# Editing a minibinder along the strands of a DUF4402 protein

A single aspartate is the only acidic residue in this binding site on a DUF4402 domain-containing protein from Bacteroidales. Around it lie strands and loops rich in nonpolar side chains.

Target sequence: MKKYSIIIIIIMFGSYGLAQSGPNLPQRTALVSATQALHFGDLTVLSNSSGGTVSVDYNGIRSATGSVVLLNMGNAAQQGIFELKICPGRLINITYNNTITLTGSNGGSLLLHVGPANIGASGATFLSNKGCDDTHYITVGGTLDVSSVSSNPAGLYTGTFSLTFVQQ

Starting minibinder, 88 residues: NPVGSVEVDEDGNRWRITAPVSFRRYRKYLPHMPLVEEAVAIYRERKKYGDPEEVKAEVRAELAEKIAGYSEEDRRFMLAAYDALVAR

Predicted structure:
Amino acid sequence: MKKYSIIIIIIMFGSYGLAQSGPNLPQRTALVSATQALHFGDLTVLSNSSGGTVSVDYNGIRSATGSVVLLNMGNAAQQGIFELKICPGRLINITYNNTITLTGSNGGSLLLHVGPANIGASGATFLSNKGCDDTHYITVGGTLDVSSVSSNPAGLYTGTFSLTFVQQ
Amino acid sequence: NPVGSVEVDEDGNRWRITAPVSFRRYRKYLPHMPLVEEAVAIYRERKKYGDPEEVKAEVRAELAEKIAGYSEEDRRFMLAAYDALVAR
């Protein structure tokens, strides 16, 4: 009788050992956020000319063409910044709309041409190559079409733009 | 600190991130820009006969005195426009 009790205990212990379940790893494959807004700073337009453009590149460098005058009044220009945390070995596609409308605080509207990003134009792809908790930086500039016509009054022009990230 | 919003599709493989964008456009040509353009013309003439950086600062100070009757925002704008045009 004592021998059967020991054998039964061993069998029961072996059965419990086979039924273990480890912790399930989180299934989150990416963390994505926008951490810096796109700003073109302060500008004016010479009214006796045909307008022009303002560009901020993905390195944050501002330039202008035509009758646009770039002002340094304490509002620094800067590129948009997006932060992506994803485990290595993932192919990531990035898309964004090419044009966005900005609206003025006193009326008026302007077109923003988005991009390119540091990784390329819309539809660009990159391979994740950092640790799961390390950050990939995606930086984005743009170009504004600035009219000299009175339909674009003074004021703060605002809007939003979107990037779509797809893990393939 | 995040500055936008994130949407994730049901499959968890697609993220749409929305971020803000802005700029500020300042006043039309009148009445401010003729005063600025006059100062720029004075700078361009005087720099032929002096140190450009000293002339730039001298003319800027003269413009600042001339526009002292304007609001603080208008004075900041006109001086910033002067600085931008003489840098061209």
């Amino acid at each position: 009788m004592k021998k059967y009790s020991i054998i039964i205990i061993i069998i029961m212990f072996g059965s419990y050992g086979l039924a273990q379940s480890g912790p399930n790893l989180p299934q989150r494959t990416a963390l994505v956020s926008a951490t810096q807004a796109l700003h073109f700073g302060d500008l004016t337009v010479l009214s006796n000319s045909s307008g022009g453009t303002v560009s901020v590149d993905y390195n944050g460098i501002r330039s202008a063409t035509g009758s646009v005058v770039l002002l340094n009044m304490g509002n620094a220009a800067q590129q948009g910044i997006f932060e992506l945390k994803i485990c290595p070995g993932r192919l990531i596609n990035i898309t964004y709309n090419n044009t966005i409308t900005l609206t003025g605080s006193n009326g008026g509207s302007l077109l923003l041409h988005v991009g390119p990003a540091n990784i390329g134009a819309s539809g660009a792809t990159f391979l994740s190559n950092k640790g799961c908790d390390d950050t990939h930086y995606i930086t984005v500039g743009g170009t504004l079409d600035v009219s000299s016509v009175s339909s674009n009054p003074a004021g703060l022009y605002t809007g939003t733009f979107s990037l779509t990230f797809v893990q393939q | 600190n995040p500055v936008g919003s994130v949407e994730v599709d049901e499959d968890g493989n697609r993220w749409r991130i929305t971020a803000p964008v802005s700029f500020r456009r300042y006043r039309k040509y009148l009445p401010h820009m003729p005063l600025v353009e006059e100062a720029v013309a004075i700078y361009r003439e005087r720099k032929k006969y002096g140190d450009p950086e000293e002339v730039k600062a001298e003319v800027r100070a003269e413009l600042a005195e001339k526009i002292a009757g304007y609001s603080e925002e208008d004075r900041r704008f006109m001086l910033a426009a002067y600085d931008a045009l003489v840098a061209r």

All structures and outcomes here were computed, and none was tested experimentally.

The binder's second strand ran between target strands, hydrogen-bonding to their backbones. Just beyond it, binder Tyr26 rested against that aspartate, target Asp42, while the binder's third helix covered target Leu71 and Met73. Each variant was compared with the parent sequence, meaning the best design up to that point.

## The second strand and its flanks

The I17L+V21A+P34Q variant improved predicted binding and became the parent sequence. In the binder's strand, Leu17 still touched target Val32, Phe82 and Phe165, trading Ala34 for Ser33. Binder Ala21 kept its backbone bond and target Leu38 and Phe161, but gave up Phe40 and Leu112. Binder position 34 made no steady contact either way. Alanine may have relieved crowding, though no edit was isolated.

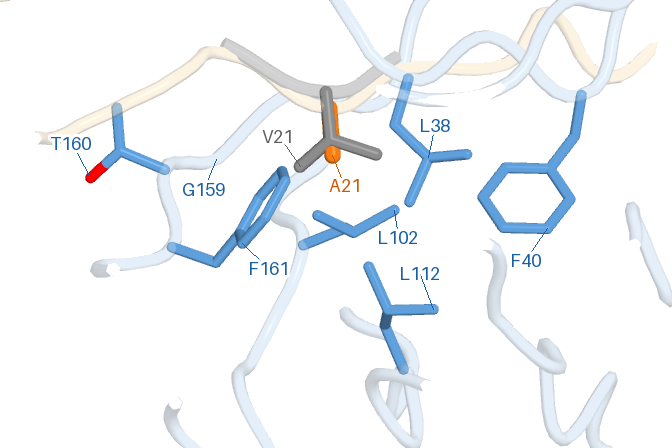
V21A, with the old side chain gray, the new one orange and target residues, including Leu38, Phe40 and Phe161, blue. Here and below, any dashes link polar atoms that lie close in one sampled model; some don't hold up in repeat predictions, and the text doesn't count them.

The binder with F23E+Y26L+E73Y was a weaker predicted hit than the parent sequence. Binder Phe23 had filled a hydrophobic pocket, where glutamate lost packing against target Leu102, Leu110 and Tyr157. Binder Leu26 retained tyrosine's partners, and Tyr73 in the third helix leaned on target Met73. Burying a charge was plausibly the main cost.

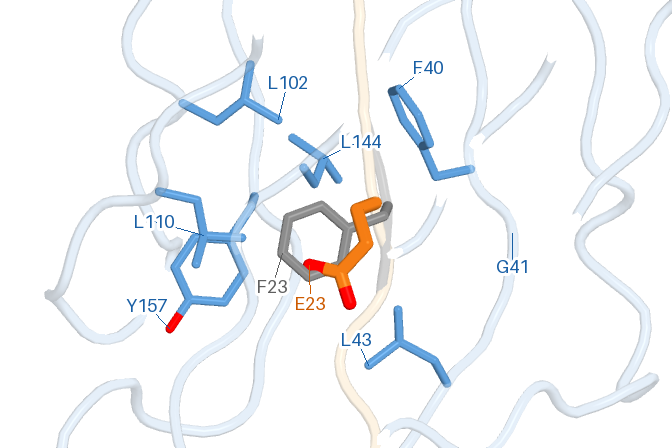
F23E among target Phe40, Leu43, Leu102, Leu110, Leu144 and Tyr157.

P20V seemed to diminish predicted affinity. Valine left target Ala37 for His39, Leu156 and Thr158, and added a backbone bond to target Phe40. Extra contacts therefore did not guarantee a gain; perhaps the branched side chain disturbed how the strand sat.

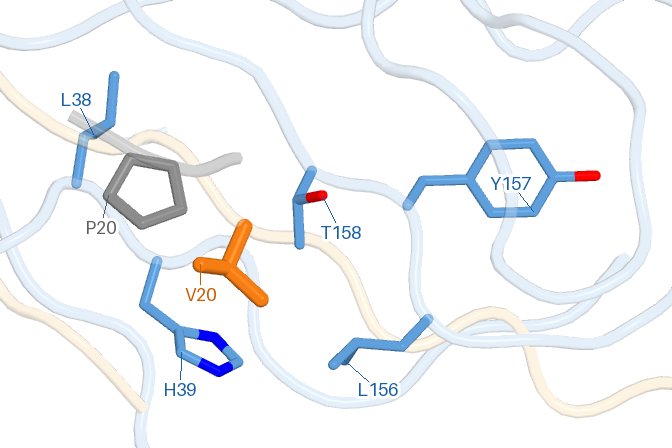
P20V near target His39, Leu156 and Thr158, with the old binder laid onto the new pose.

With R14L+R24Q+Y26A, binding was expected to be poorer. Binder Leu14 preserved arginine's contacts, and Gln24 added target Asp42 and Gly155. Binder Ala26, however, lost the ring's packing against target Asp42, Leu71 and Met73, the likeliest source of the decline.

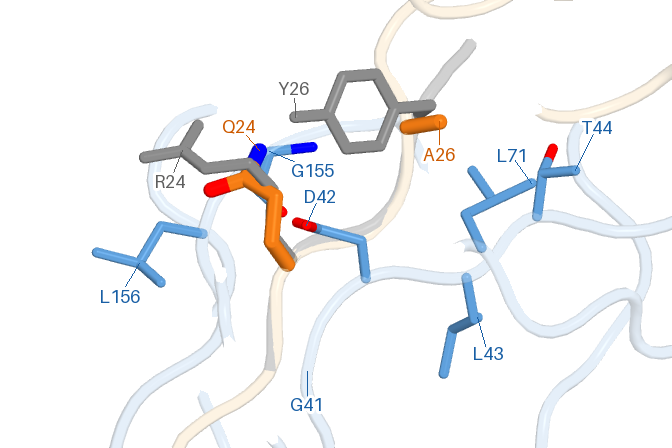
R24Q+Y26A beside target Asp42, Leu71, Gly155 and Leu156.

Consider V3R+L17Y+F23W: modelled affinity was lowered. Binder Arg3 let go of target Ala34 through Gln36, binder Tyr17 lost target Val32, Ser33 and Phe165, and binder Trp23 lost target Leu102. The pose shifted, suggesting that the larger side chains did not all fit.

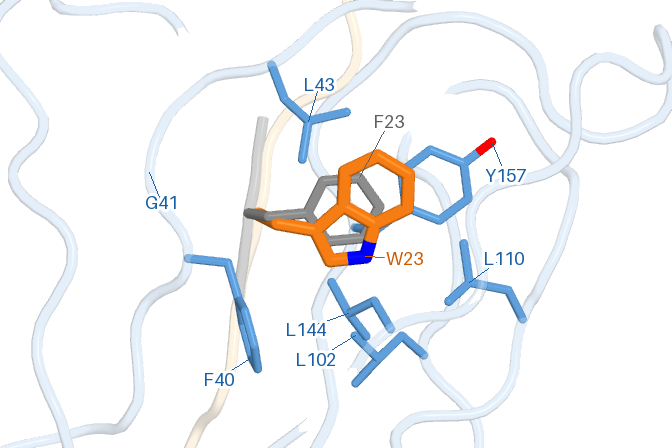
F23W among target Phe40, Leu102, Leu110 and Tyr157.

For N13E+P20Y+R76Y, computed binding went down sharply. Binder Glu13 lost the backbone bond to target Gln167, while binder Tyr20 reached target His39, Leu156 and Thr158, as valine had. Binder position 76 moved from target Met73 to Leu71 and Asn72. The whole binder sat differently, making blame hard to assign.

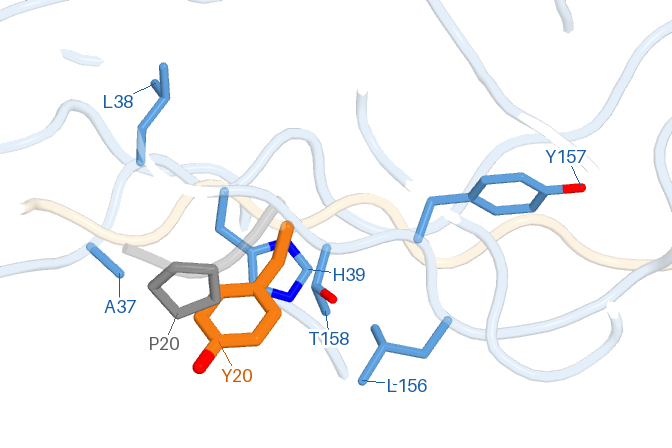
P20Y near target Ala37, His39 and Leu156, with the old binder superimposed on the new pose.

## The binder's loops

R27G greatly improved predicted binding and was carried into the parent sequence. Both arginine and glycine only grazed the target here. Nearby, binder Arg25 lost target Tyr157 but gained Val149 and a hydrogen bond to the Ser147 backbone, and binder Met33 met target Thr44. Glycine permits unusual backbone angles, which may have let the loop's neighbours settle.

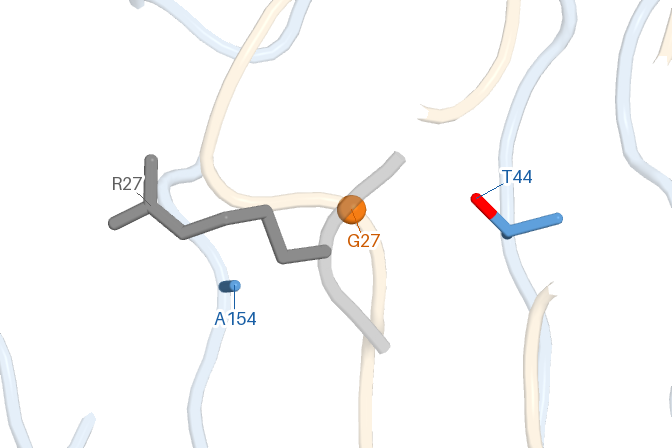
R27G beside target Thr44 and Ala154.

The binder with Y26E+L30Q+F77Y was a far weaker predicted hit. Binder Gln30 and Tyr77 gained hydrogen bonds to target Ser47 and Thr44, respectively, but binder Glu26 put a negative charge beside target Asp42. Repulsion and the missing ring probably outweighed those bonds.

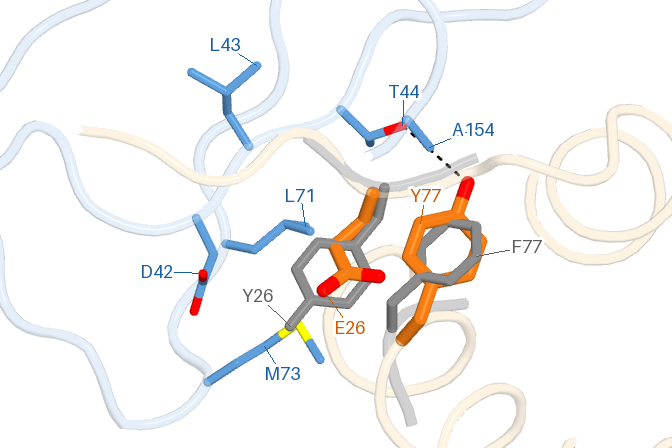
Y26E+F77Y with target Asp42, Thr44, Leu71 and Met73.

P2N seemed to leave modelled affinity intact and was not kept. Proline had skimmed target Ala34, and asparagine only skimmed it and Ser33, consistent with a peripheral position.

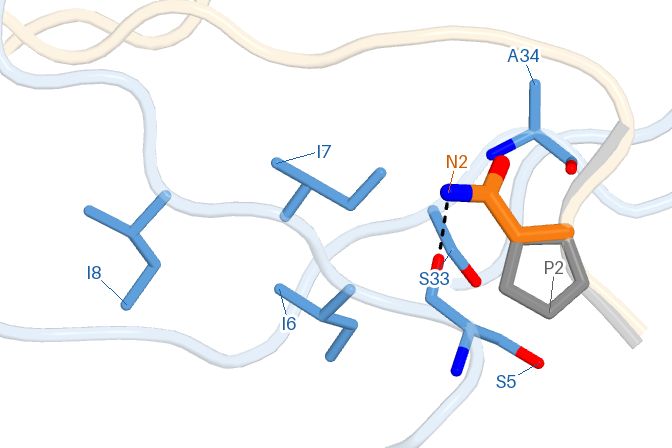
P2N near target Ser33 and Ala34.

## Where strand, loop and helices meet the target

With N13H+R24L+F77I, binding was expected to be much poorer. Binder His13 and Leu24 preserved their backbone bonds, but Ile77 scarcely reached target Leu71 and Met73, which phenylalanine had covered. Binder Met33 and Ala80 also lost contacts, so looser helix packing may have contributed.

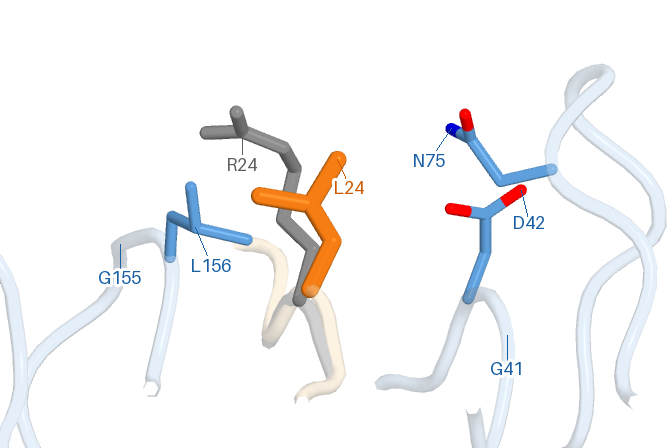
R24L beside target Gly41, Asp42, Gly155 and Leu156.

Consider E7R+A21Q+A80I: predicted affinity was greatly lowered. Binder position 7 stayed off the interface, and Ile80 added target Leu71. Binder Gln21 reached target Leu112 and hydrogen-bonded to the Thr160 and Phe161 backbones, while binder Val3 lost contacts. A long polar side chain may have been costly in this nonpolar space.

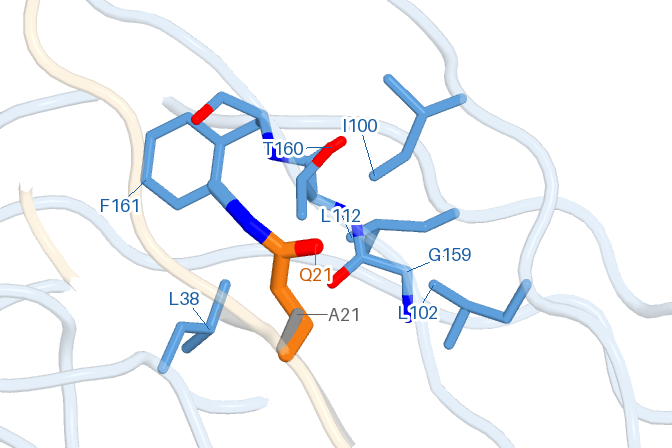
A21Q among target Leu38, Leu112, Thr160 and Phe161.

For G4A+Y26D+K28R, computed binding fell steeply. Binder positions 4 and 28 lost only faint contacts. Binder Asp26 lost both tyrosine's packing and its backbone bonds to target Leu43 and Thr44, again suggesting that an acid was ill-suited near target Asp42.

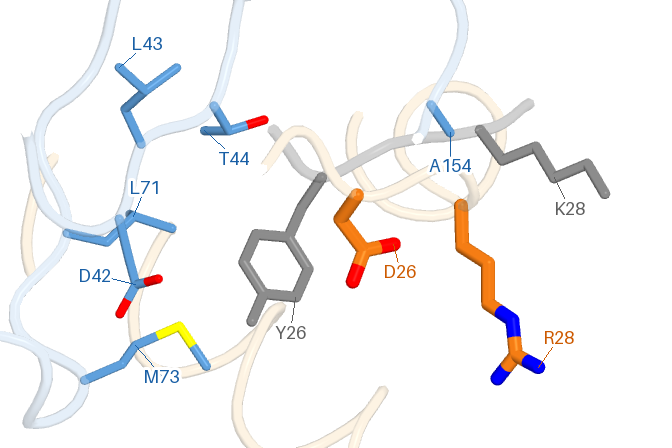
Y26D+K28R with target Asp42, Leu43, Thr44 and Ala154.

The V8T+E37P+A80L variant strongly reduced predicted binding. Binder Thr8 lost target Gly17, and binder Leu80 touched target Met73 more loosely than alanine had. Binder Pro37 gave up glutamate's packing against target Leu46 and its hydrogen bonds to Ser47. Lacking a backbone hydrogen to donate, proline may also have distorted the first helix.

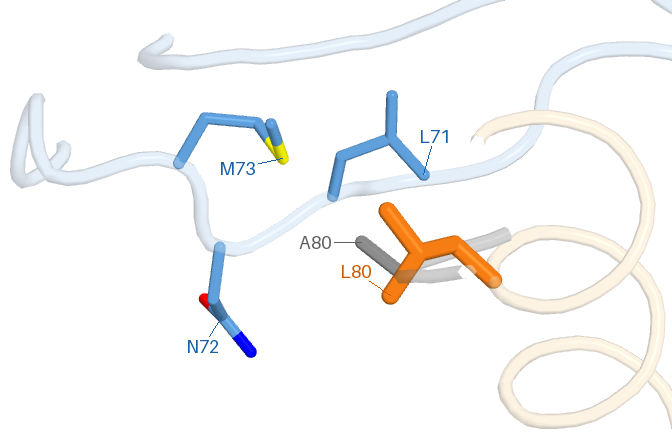
A80L beside target Leu71, Asn72 and Met73.

The binder with P20A+F23I+Q34V was a comparable predicted hit, so the parent sequence stayed. Binder Ile23 lost target Leu102 and Leu110 but held Phe40, Leu43, Leu144 and Tyr157. Binder Ala20 kept its backbone bond, and position 34 remained marginal. In this combination, the pocket apparently accepted a nonpolar side chain without a ring.

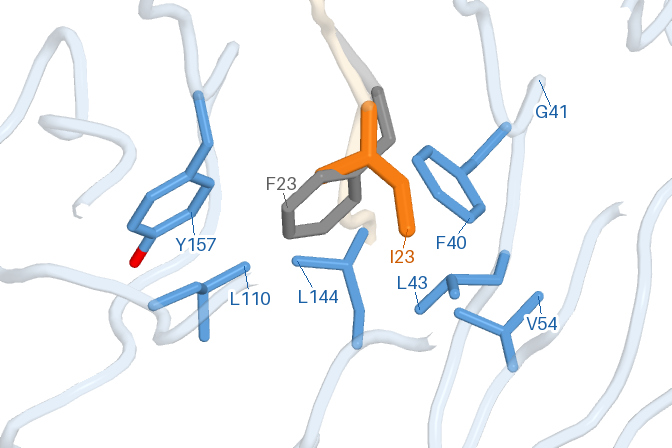
F23I among target Phe40, Leu43, Leu144 and Tyr157.

## The third helix and the amino terminus

R76I seemed to leave computed affinity intact and was not adopted. Arginine had lain against target Met73, whereas isoleucine merely brushed it, implying that this contact contributed little.

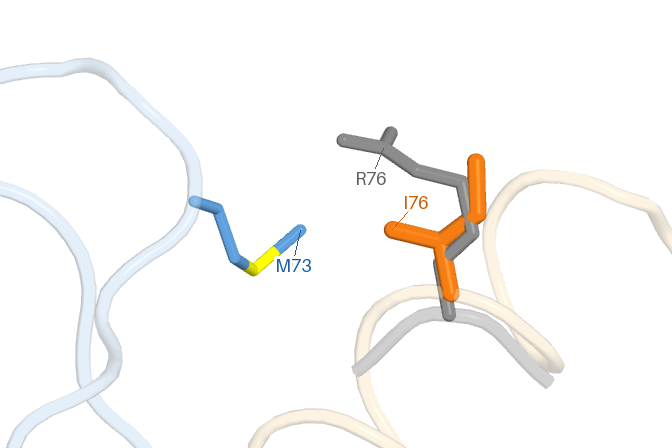
R76I next to target Met73.

With V3L, binding was expected to be comparable, and the parent sequence was retained. Leucine still lay along target Ala34, Thr35 and Gln36, and losing the backbone bond to Ala34 carried no evident net cost.

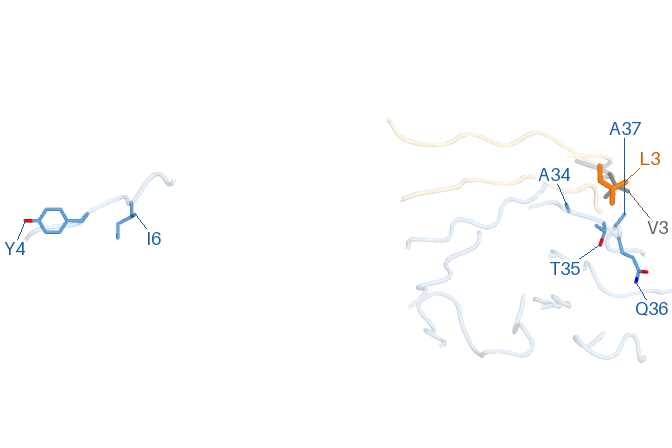
V3L along target Ala34, Thr35 and Gln36.

Consider F77V: modelled affinity was lowered. Valine retained target Met73 but lost Leu71, and binder Ala80 also slipped off target Met73. This single edit supported the inference from the Ile77 variant that smaller, branched side chains could not span the patch.

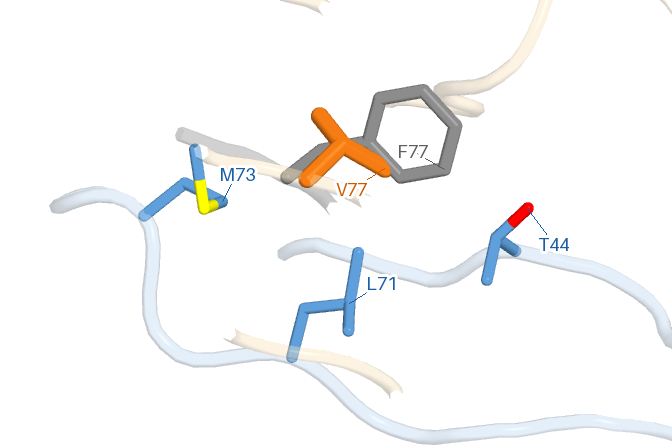
F77V beside target Thr44, Leu71 and Met73.

## The interface as a whole

The best design carried I17L+V21A+R27G+P34Q. It was predicted to bind far better than the starting design, through a confidently modelled interface.

Final sequence: NPVGSVEVDEDGNRWRLTAPASFRRYGKYLPHMQLVEEAVAIYRERKKYGDPEEVKAEVRAELAEKIAGYSEEDRRFMLAAYDALVAR

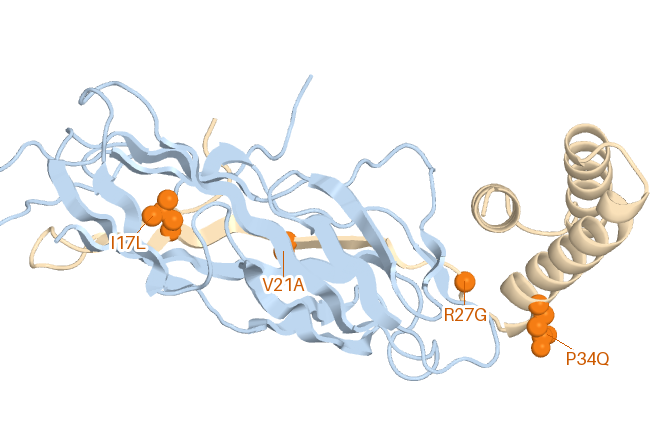
The final complex, with the target pale blue, the binder pale orange and side chains that differ from the start as orange spheres.

The predictions favored a binder strand paired with the target's backbone from about position 13 to 26, with Trp15, Leu17, Ala19, Ala21 and Phe23 facing nonpolar surfaces. They leaned toward proline or alanine at binder position 20, a small side chain at 21, and phenylalanine or isoleucine at 23. Beyond the strand, they favored binder Tyr26 and Phe77 over target Leu71 and Met73, glycine at binder position 27, and binder Glu37 beside target Leu46 and Ser47.

Single edits supported glycine at 27 and argued against valine at 20 or 77. More tentatively, because those edits came in groups, the predictions disfavored tyrosine at 17 or 20, glutamine at 21, glutamate or tryptophan at 23, an acid or alanine at 26, and proline at 37.